# Reading an Interface Step by Step: A Minibinder Against a MerR-Family Regulator

The target is a MerR-family transcriptional regulator from Lactobacillaceae, a family known for binding DNA. The sequence used here may be one domain of it.

Target sequence: MKISEIAKLTGTPISTIRYYDDLGLLCSVQRNQQQQREFSEEDVVWLKKLKKLHASGLTLGTLAQYVCISDQDKSARIKRQELLLRQKNKILADMDQLRDALSVIDDEIDSPTFFEK

The binder is a 68-residue minibinder that changes by substitution, one step at a time.

Starting design: MDYEREGKEVYREFDAAGKIMTPRHERPLSAYYQALDAYKAAGGEDRPEALRRLERAYRRMARELRAN

Here is the predicted structure of the unmutated complex.
């Protein structure tokens, strides 16, 4: 499929897809005899996953270092897992911080010493 | 000036700063890619104007992506 079709299917602007390709994030993209980018249904699935990984806080430059590597490369699989575990731990720490903040608010609701005197 | 190479540096910088692509950024980026394609296709008498348009599109894209 052409870039305009995958843009429509994924809700991603053509310029943003070109941006991802230029950063080395679109592994399976081929060019036809007219030098136009051709995409598969697997690229649709991958682009949607890539957008979610980026939204989680990973930079595209970081993702480019670890994507498009064969699953047979154990060193690359380990590094990719470490990157994801590091991001997971950051998210968990943020959740803990929000939980602590909520606890402070709950305590003030239950015992409003500053507001009653 | 190699506006293709310079453009790649701009959006690599944008990503490294942790910025997220929004419609505000997408519009000048789209214009830059269109001007780049037009410049690559241009020949003869059309090439100087295509380069001028590419330079303007690059400057707009770079300004918007570098803005805080």
């Amino acid at each position: 499929m052409k870039i305009s079709e995958i843009a429509k299917l994924t809700g991603t602007p053509i310029s943003t897809i070109r941006y991802y390709d230029d950063l080395g994030l679109l592994c399976s993209v081929q060019r036809n005899q007219q030098q136009q980018r051709e995409f598969s249904e697997e690229d649709v699935v991958w682009l949607k996953k890539l957008k979610k990984l980026h939204a989680s806080g990973l930079t595209l430059g970081t993702l480019a270092q670890y994507v498009c590597i064969s699953d047979q490369d154990k060193s690359a699989r380990i590094k990719r897992q470490e990157l994801l575990l590091r991001q997971k731990n950051k998210i968990l720490a943020d959740m803990d911080q929000l939980r602590d903040a909520l606890s402070v608010i709950d305590d003030e609701i239950d015992s409003p010493t500053f507001f009653e005197k | 000036m190699d506006y293709e190479r310079e453009g790649k540096e701009v959006y690599r910088e944008f990503d490294a700063a942790g910025k997220i692509m929004t419609p505000r950024h997408e519009r000048p980026l789209s214009a830059y890619y269109q001007a780049l394609d037009a410049y690559k296709a241009a020949g003869g008498e059309d090439r100087p104007e295509a380069l001028r348009r590419l330079e303007r599109a690059y400057r707009r894209m770079a300004r918007e992506l570098r803005a805080n």

Every structure and every verdict below is a model's computed view of the interface; none of it was measured in a laboratory.

The starting design sits on the target mainly through its first two helices. From helix 1, K8 and Y11 reach the target's D22, Y11 also lies against the target's Y19, and D15 meets the target's T59, L60 and G61. M21, in the loop, covers Y19. From helix 2, E26 rests on the target's P13, L29 on S15 and Y19, and Y33 on S15 and R18, with hydrogen bonds to D22 and the backbone of Y19. D37 forms a salt bridge with the target's R18. Each step modifies the best design so far, and a change is carried forward only if it is predicted to improve on that design.

## 1. Y11V + M21F + E26T + Y33F

Problem: Helix 1 gives up a tyrosine for valine, the loop swaps methionine for phenylalanine, and helix 2 takes threonine at 26 and phenylalanine at 33. Can the interface absorb all four?

Solution: The set is predicted to be strongly deleterious, so the starting design remains the best. Y11 and Y33 both hydrogen-bond to the target's D22, and neither valine nor phenylalanine has a side chain that can do so. That loss probably contributes, though the four substitutions cannot be separated. The model finds no reliable placement for the variant, so its new contacts are unknown.

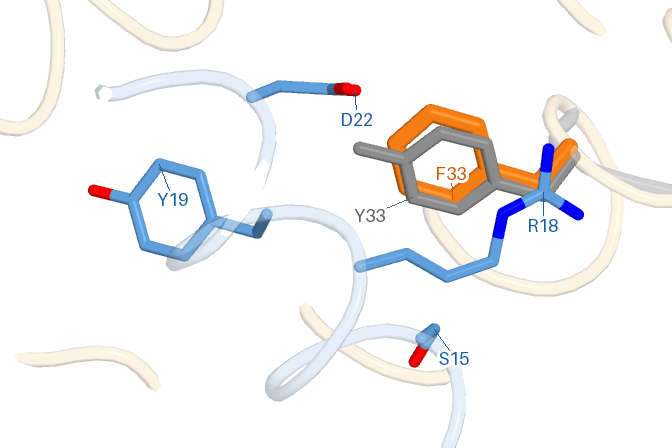
Y33F laid onto the earlier design's pose, near target residues S15, R18, Y19 and D22, with the old side chain gray, the new one orange and the target blue. These views use one predicted model apiece and draw its polar contacts as dashes; only those that persist from model to model count as bonds in the text.

## 2. Y11R + E26S + S30R

Problem: Two arginines enter, one in each of the first two helices, and E26 shrinks to serine. Does added positive charge suit this surface?

Solution: This combination is predicted to bind far more weakly, and it is set aside. Y11 had lain against the target's Y19 and D22, E26 against P13, while S30 made only slight contact with S15. Arginine could in principle attract D22, but it gives up the aromatic ring that faced Y19, which may be the greater loss. The pose is too uncertain to show which substitution matters most.

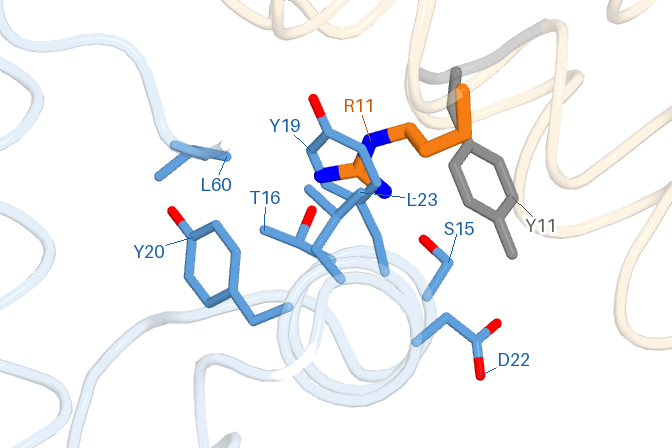
Y11R laid onto the earlier design's pose, near target residues including S15, Y19, D22 and L23.

## 3. L29R

Problem: A single substitution in helix 2 replaces a greasy leucine with a long, charged arginine. What happens when nothing else changes?

Solution: It is expected to hurt badly, and the best design so far stays as it was. L29 rests on the target's S15 and Y19. A likely reason is that arginine brings charge to a spot where leucine offered a compact nonpolar surface. Because L29R is alone here, the predicted loss belongs to it.

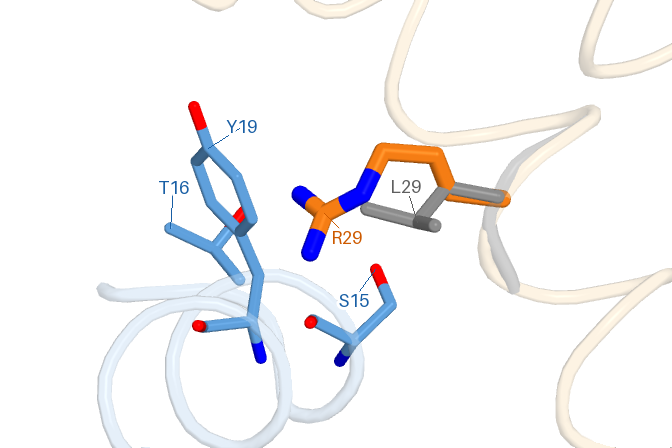
L29R laid onto the earlier design's pose, near target residues S15, T16 and Y19.

## 4. F14M + D15E + E26D + Y33K

Problem: Two of these substitutions keep an acid as an acid, D15E and E26D. Alongside them, F14 becomes methionine and Y33 becomes lysine. Is keeping the charge enough?

Solution: Together they are predicted to be severely damaging, and none is kept. D15 had hydrogen-bonded to the backbone of the target's L60 and G61, and Y33 had bonded to D22 and the backbone of Y19. Glutamate keeps the charge of aspartate but is longer, so length may matter at 15; with Y33K present, that remains a guess. No trustworthy new contacts are available.

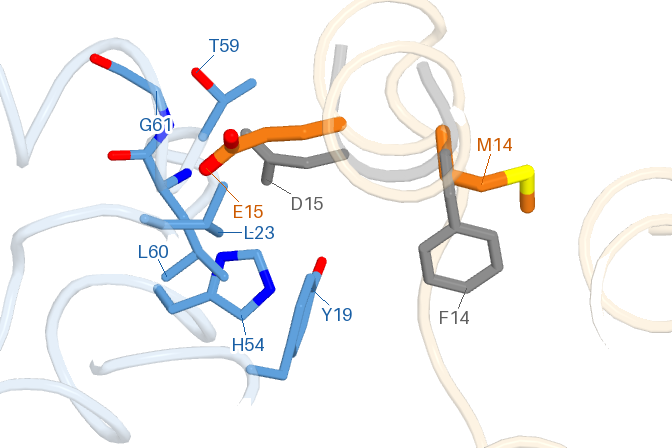
D15E and F14M laid onto the earlier design's pose, near target residues including Y19, T59, L60 and G61.

## 5. K8N

Problem: Near the start of helix 1, lysine becomes asparagine, which is shorter and uncharged. Does one charge at the edge matter?

Solution: This lone substitution is predicted to diminish binding greatly, so K8 stays. The lysine lies against the target's D22, and its positive charge suits that acidic neighbor. Asparagine removes the charge and some of the reach, which plausibly explains the result, although the variant's own pose is unclear.

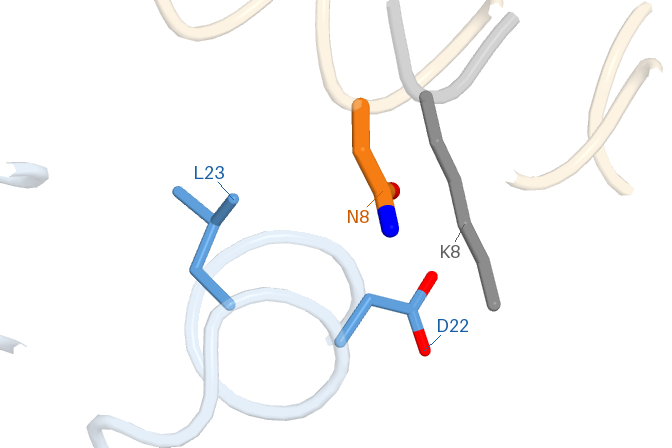
K8N, with target residues D22 and L23.

## 6. Y11F + L29F + S30D

Problem: Y11 loses only its hydroxyl, L29 gains an aromatic ring, and S30 becomes acidic. Do these three work together?

Solution: They are predicted to be deleterious, plainly though not as drastically as the earlier sets, and the best design so far is unchanged. Y11F gives up a hydrogen bond to the target's D22, while L29F puts a bulkier group against S15 and Y19. Either could be the cause, and without a dependable pose the contacts do not decide between them.

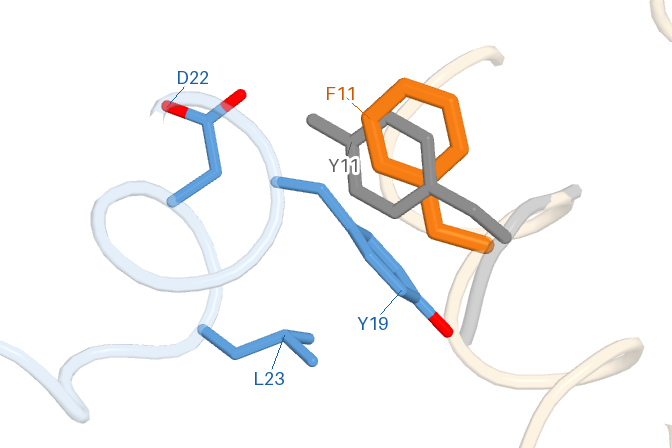
Y11F, with target residues Y19, D22 and L23.

## 7. K8L + F14W + M21Q

Problem: Lysine turns into nonpolar leucine, phenylalanine into larger tryptophan, and the loop methionine into polar glutamine. How does the surface respond?

Solution: Binding is predicted to be much weaker, and the design does not move forward. K8L takes the positive charge away from the target's D22, as K8N did, and this is a reasonable suspect. M21Q also replaces a nonpolar contact with Y19 by a polar one. F14 only grazes Y19, so its share is harder to judge.

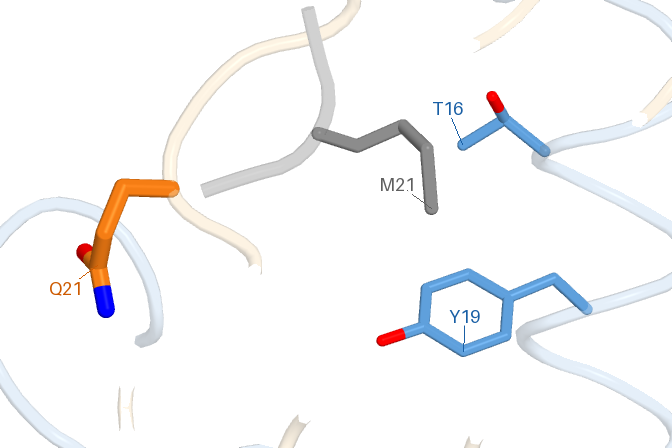
M21Q laid onto the earlier design's pose, near target residues T16 and Y19.

## 8. D15M + M21W + Y33Q

Problem: An acid becomes methionine, a methionine becomes tryptophan, and a tyrosine becomes glutamine. Can bulk stand in for specific polar contacts?

Solution: The trio is predicted to be highly damaging and is dropped. Methionine has no charge and cannot replace the hydrogen bonds that D15 makes to the backbone of the target's L60 and G61, a probable part of the loss. Y33Q also removes the ring that sat on S15 and R18. The individual effects remain entangled.

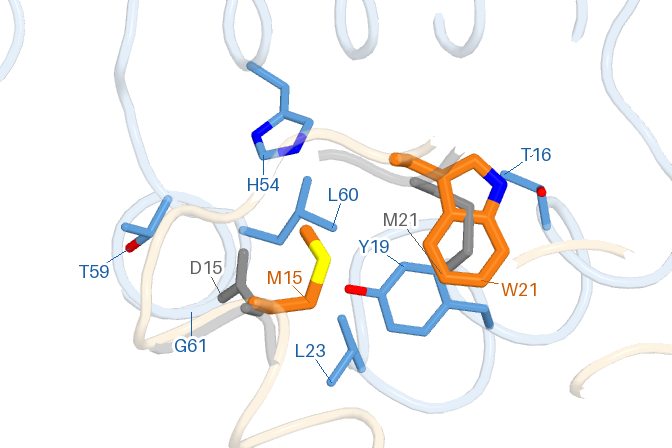
D15M and M21W laid onto the earlier design's pose, near target residues including Y19, L23, L60 and G61.

## 9. L65F

Problem: Far along helix 3, leucine becomes phenylalanine. Can a residue away from the main contacts affect the prediction?

Solution: The substitution is predicted to be beneficial, and F65 is carried forward in the new best design so far. Neither the old leucine nor the new phenylalanine holds a steady contact with the target, so the contacts do not explain the gain.

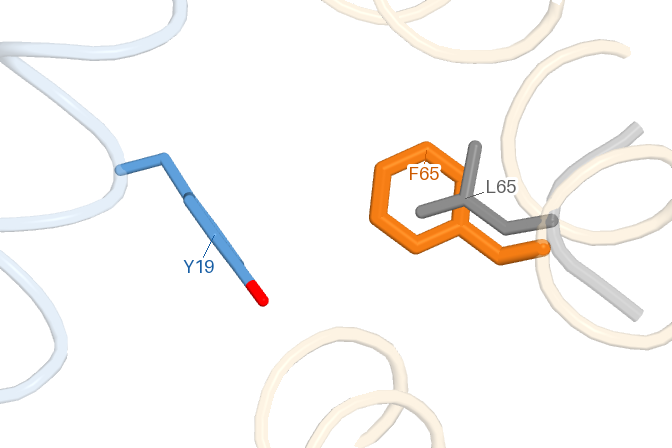
L65F, with target residue Y19.

## 10. Y11N + F14V + S30L

Problem: Helix 1 loses two aromatic rings, to asparagine and valine, while S30 in helix 2 becomes leucine. Does helix 1 need its rings?

Solution: The set is predicted to bind far more weakly, leaving the design with F65 in place. Y11 rests on the target's Y19 and D22, and F14 touches Y19 lightly. Losing aromatic surface beside Y19 is a plausible cause, but S30L came along too, and the new pose cannot be trusted.

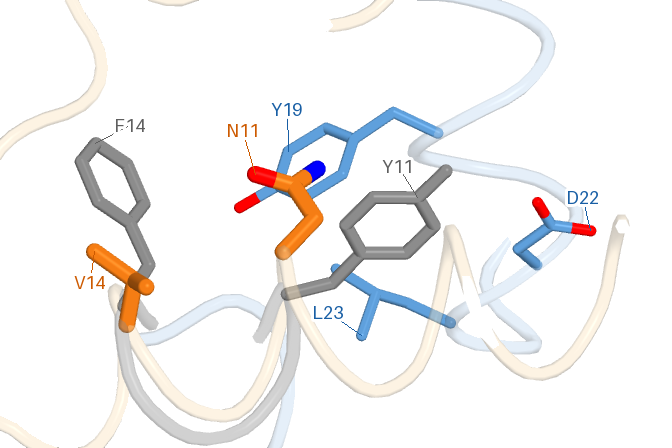
Y11N and F14V laid onto the earlier design's pose, near target residues Y19, D22 and L23.

## 11. D15Q + I20V + E26R + S30T

Problem: D15 becomes a neutral amide, I20 loses a little bulk, E26 reverses its charge, and S30 gains a methyl group. Which features can be spared?

Solution: As a group they are expected to hurt severely, and all four are discarded. The clearest suspect is D15Q, which removes the negative charge from the side chain that bonds to the backbone of the target's L60 and G61. E26 had covered P13, while I20 and S30 made only faint contact with H54 and S15.

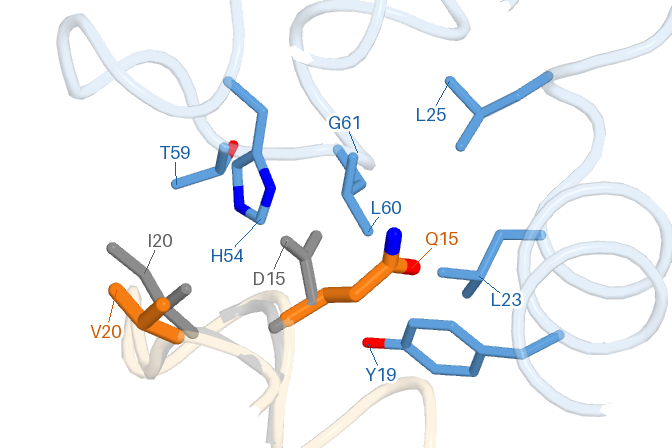
D15Q and I20V laid onto the earlier design's pose, near target residues including H54, T59, L60 and G61.

## 12. Y11F + E26Q + S30D + R47K

Problem: Y11F and S30D return, now with E26Q and R47K and without a change at L29. Does the new company matter?

Solution: This set is predicted to be advantageous, and all four substitutions are carried forward. F11 still lies on the target's Y19 and D22 and now reaches L23, a nonpolar neighbor that suits its ring. Q26 keeps its place on P13, D30 gains a hydrogen bond to S15, and K47 touches nothing steadily. L29 loses Y19 but keeps S15. The gain belongs to the group, not to any one member.

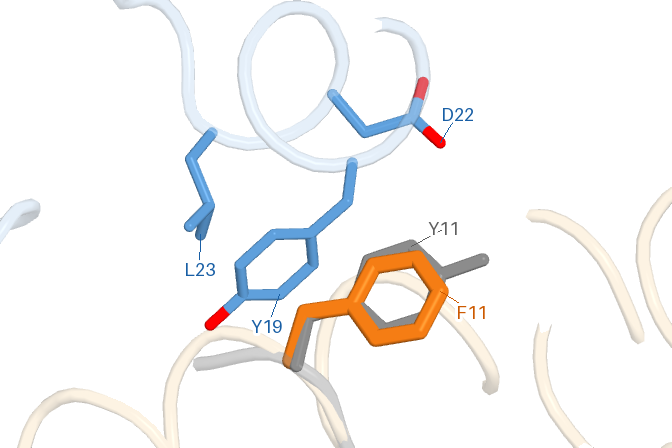
Y11F, with target residues Y19, D22 and L23.

## 13. L29R

Problem: The same leucine-to-arginine substitution is tried again, now on the improved background. Has the site become more forgiving?

Solution: L29R is again predicted to be strongly deleterious, and L29 stays. This time the pose can be read: R29 hydrogen-bonds to the target's S15 and lies on Y19. Elsewhere, F11 loses L23, D15 loses T59, and Y33 loses a hydrogen bond to the backbone of R18, while the binder's K40 comes near the like-charged R31 of the target. The new local contacts apparently do not repay those losses.

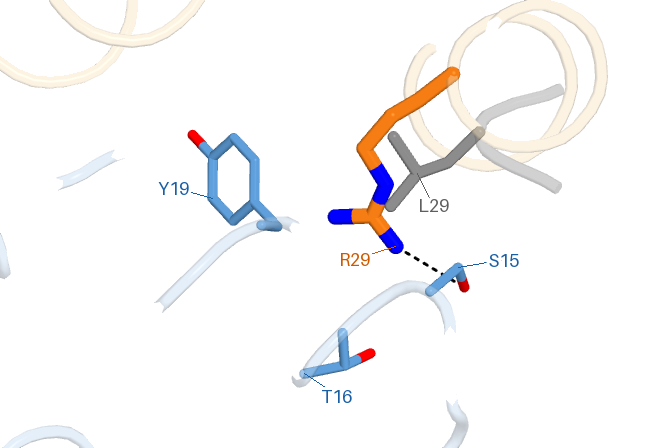
L29R, with target residues S15, T16 and Y19.

## 14. A31E

Problem: In helix 2, small alanine becomes acidic glutamate. Does the added charge do anything?

Solution: It is predicted to be neutral, so the best design so far is kept as it was. Neither A31 nor E31 has a steady contact with the target, which fits the lack of effect.

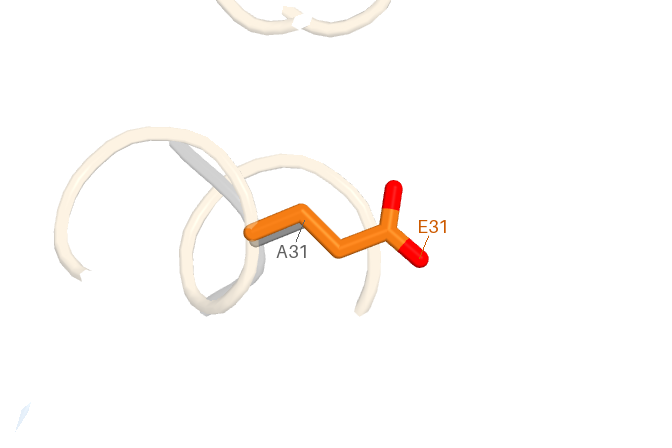
A31E, with no target residue close enough to be drawn.

## 15. F11M + F14M + D30A

Problem: Both helix 1 phenylalanines become flexible methionines, and D30 becomes alanine. Is nonpolar character enough without the rings?

Solution: The combination is predicted to diminish binding, by a plain margin, and is not adopted. M11 keeps the target's Y19 and D22 but loses L23, and A30 cannot make D30's side-chain hydrogen bond to S15. These losses probably outweigh the contacts gained by L29 with Y19 and by Y33 with D22. M14 touches Y19 as lightly as F14 did.

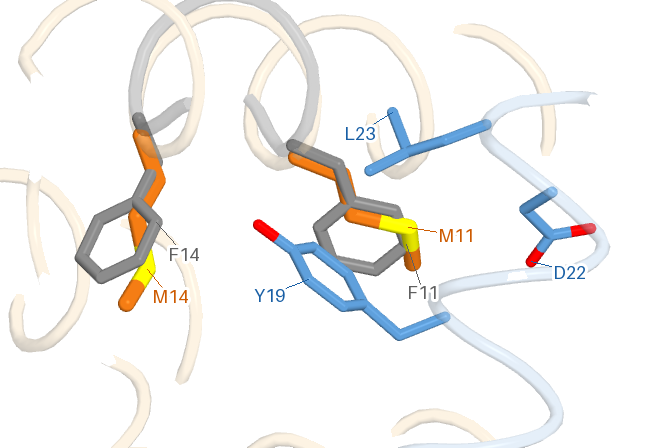
F11M and F14M, with target residues Y19, D22 and L23.

## 16. K8D + F11Y + Q26S + L29N

Problem: K8 flips to a negative charge, F11 reverts to tyrosine, Q26 shrinks to serine, and L29 becomes polar asparagine. What does the interface make of this mix?

Solution: It is predicted to be extremely damaging, and the earlier residues all remain. K8D would set a negative charge beside the target's acidic D22, where repulsion is likely. L29N also removes nonpolar surface from S15. With no settled pose, the blame cannot be divided.

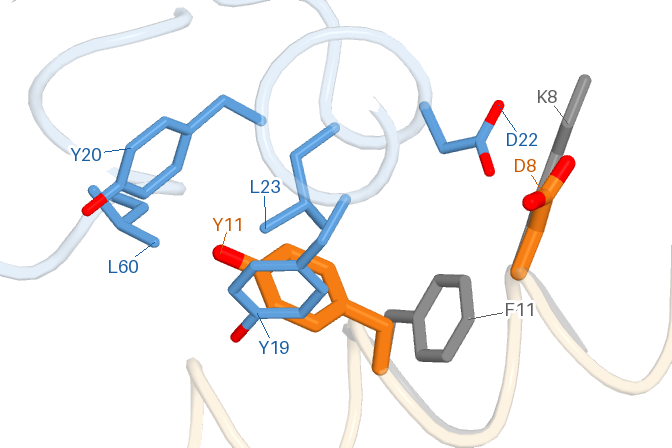
F11Y and K8D laid onto the earlier design's pose, near target residues including Y19, D22 and L23.

## 17. K8H + D15H + D30Q

Problem: Two histidines enter helix 1, and D30 becomes its larger, neutral relative glutamine. Can histidine replace both a base and an acid?

Solution: Apparently not: the set is predicted to bind far more weakly, and nothing is carried forward. D15H removes the negative charge that accompanied bonding to the backbone of the target's L60 and G61, and K8H weakens the positive charge facing D22. Both are likely contributors, though the variant's contacts cannot be read.

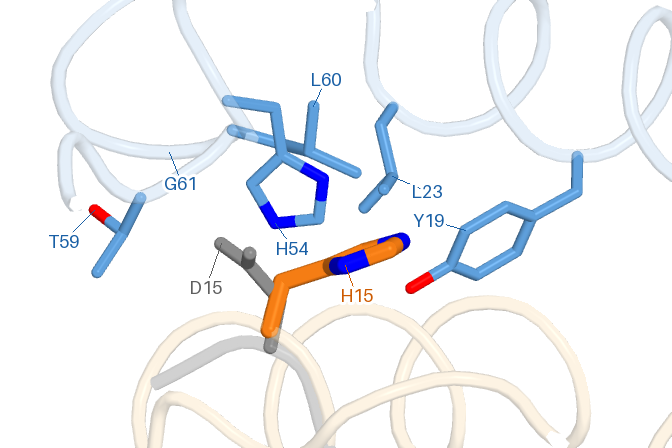
D15H laid onto the earlier design's pose, near target residues including H54, T59, L60 and G61.

## 18. I20F + A31E + F65L

Problem: The loop gains a ring at 20, A31E returns, and position 65 goes back to its original leucine. How do the three add up?

Solution: Together they are predicted to boost binding, and all three are carried forward. I20 had only brushed the target's H54, whereas F20 rests on both H54 and A55. The larger aromatic surface is the likeliest source of the gain, especially since A31E alone was neutral, but F65L changed as well. E31 and L65 make no steady contact.

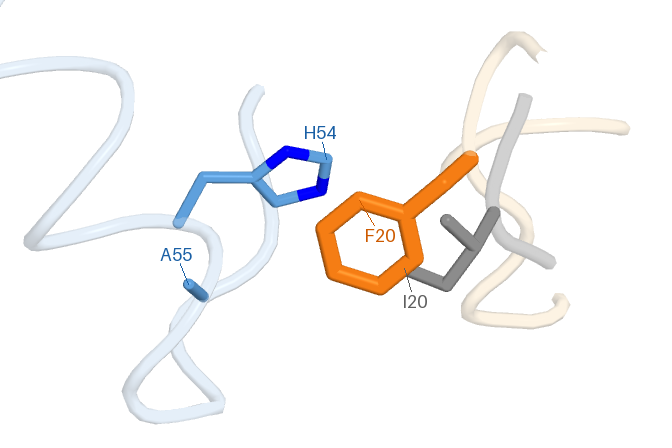
I20F, with target residues H54 and A55.

## 19. R12P

Problem: In the middle of helix 1, arginine becomes proline. What does that do to the helix beneath the contacts?

Solution: This single substitution is predicted to be severely deleterious, and R12 stays. R12 barely meets the target's L23, so lost contact seems a poor explanation. Proline disfavors the interior of a helix, and helix 1 carries K8, F11 and D15, so disrupted support is the probable reason.

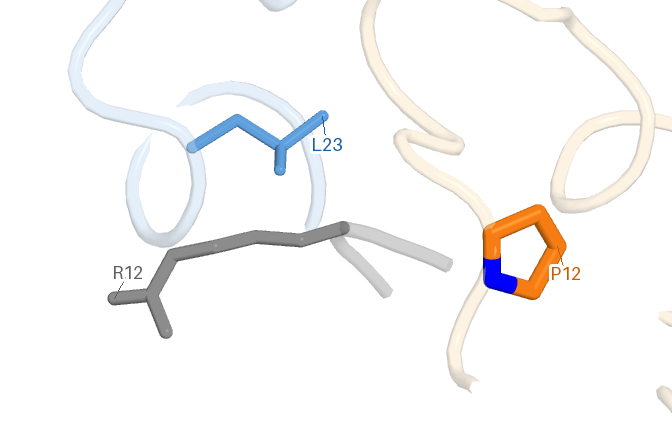
R12P laid onto the earlier design's pose, near target residue L23.

## The final design

The overall best is the design from step 18, predicted to bind far more tightly than the starting design. It differs from the start by Y11F + I20F + E26Q + S30D + A31E + R47K.

Final design: MDYEREGKEVFREFDAAGKFMTPRHQRPLDEYYQALDAYKAAGGEDKPEALRRLERAYRRMARELRAN

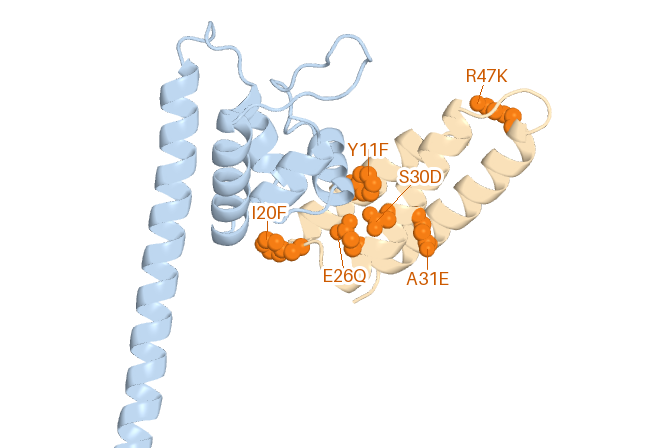
The whole final complex, with the target pale blue, the binder pale orange and the side chains that differ from the start shown as orange spheres.

## What this target wants from a binder

The predictions favor a positive lysine at 8, facing the target's D22: K8N alone is damaging, and no set that replaces K8 succeeds. At 11 they favor a large aromatic residue against Y19 and D22. Phenylalanine appears in the final design, but also in one losing set, so its neighbors matter. Aspartate at 15 looks hard to replace, since sets with glutamate, glutamine, methionine or histidine all fail, though never with D15 changed alone.

In the loop, phenylalanine at 20 suits H54 and A55, and methionine at 21 is the safe choice over Y19. In helix 2, leucine at 29 is the firmest lesson: arginine fails there twice on its own. Tyrosine at 33, with its ring and its hydrogen bonds, outlasts every set that removes it. Glutamine at 26 and aspartate at 30 accompany a gain, the latter bonding to S15, but neither is tested alone. D37, never varied, keeps its salt bridge with R18.

What to avoid, on these predictions, is charge at 29, loss of the positive charge at 8, and proline within helix 1. Positions 31, 47 and 65 lie outside the steady contacts; 31 tolerates glutamate, while the effect at 65 remains unexplained.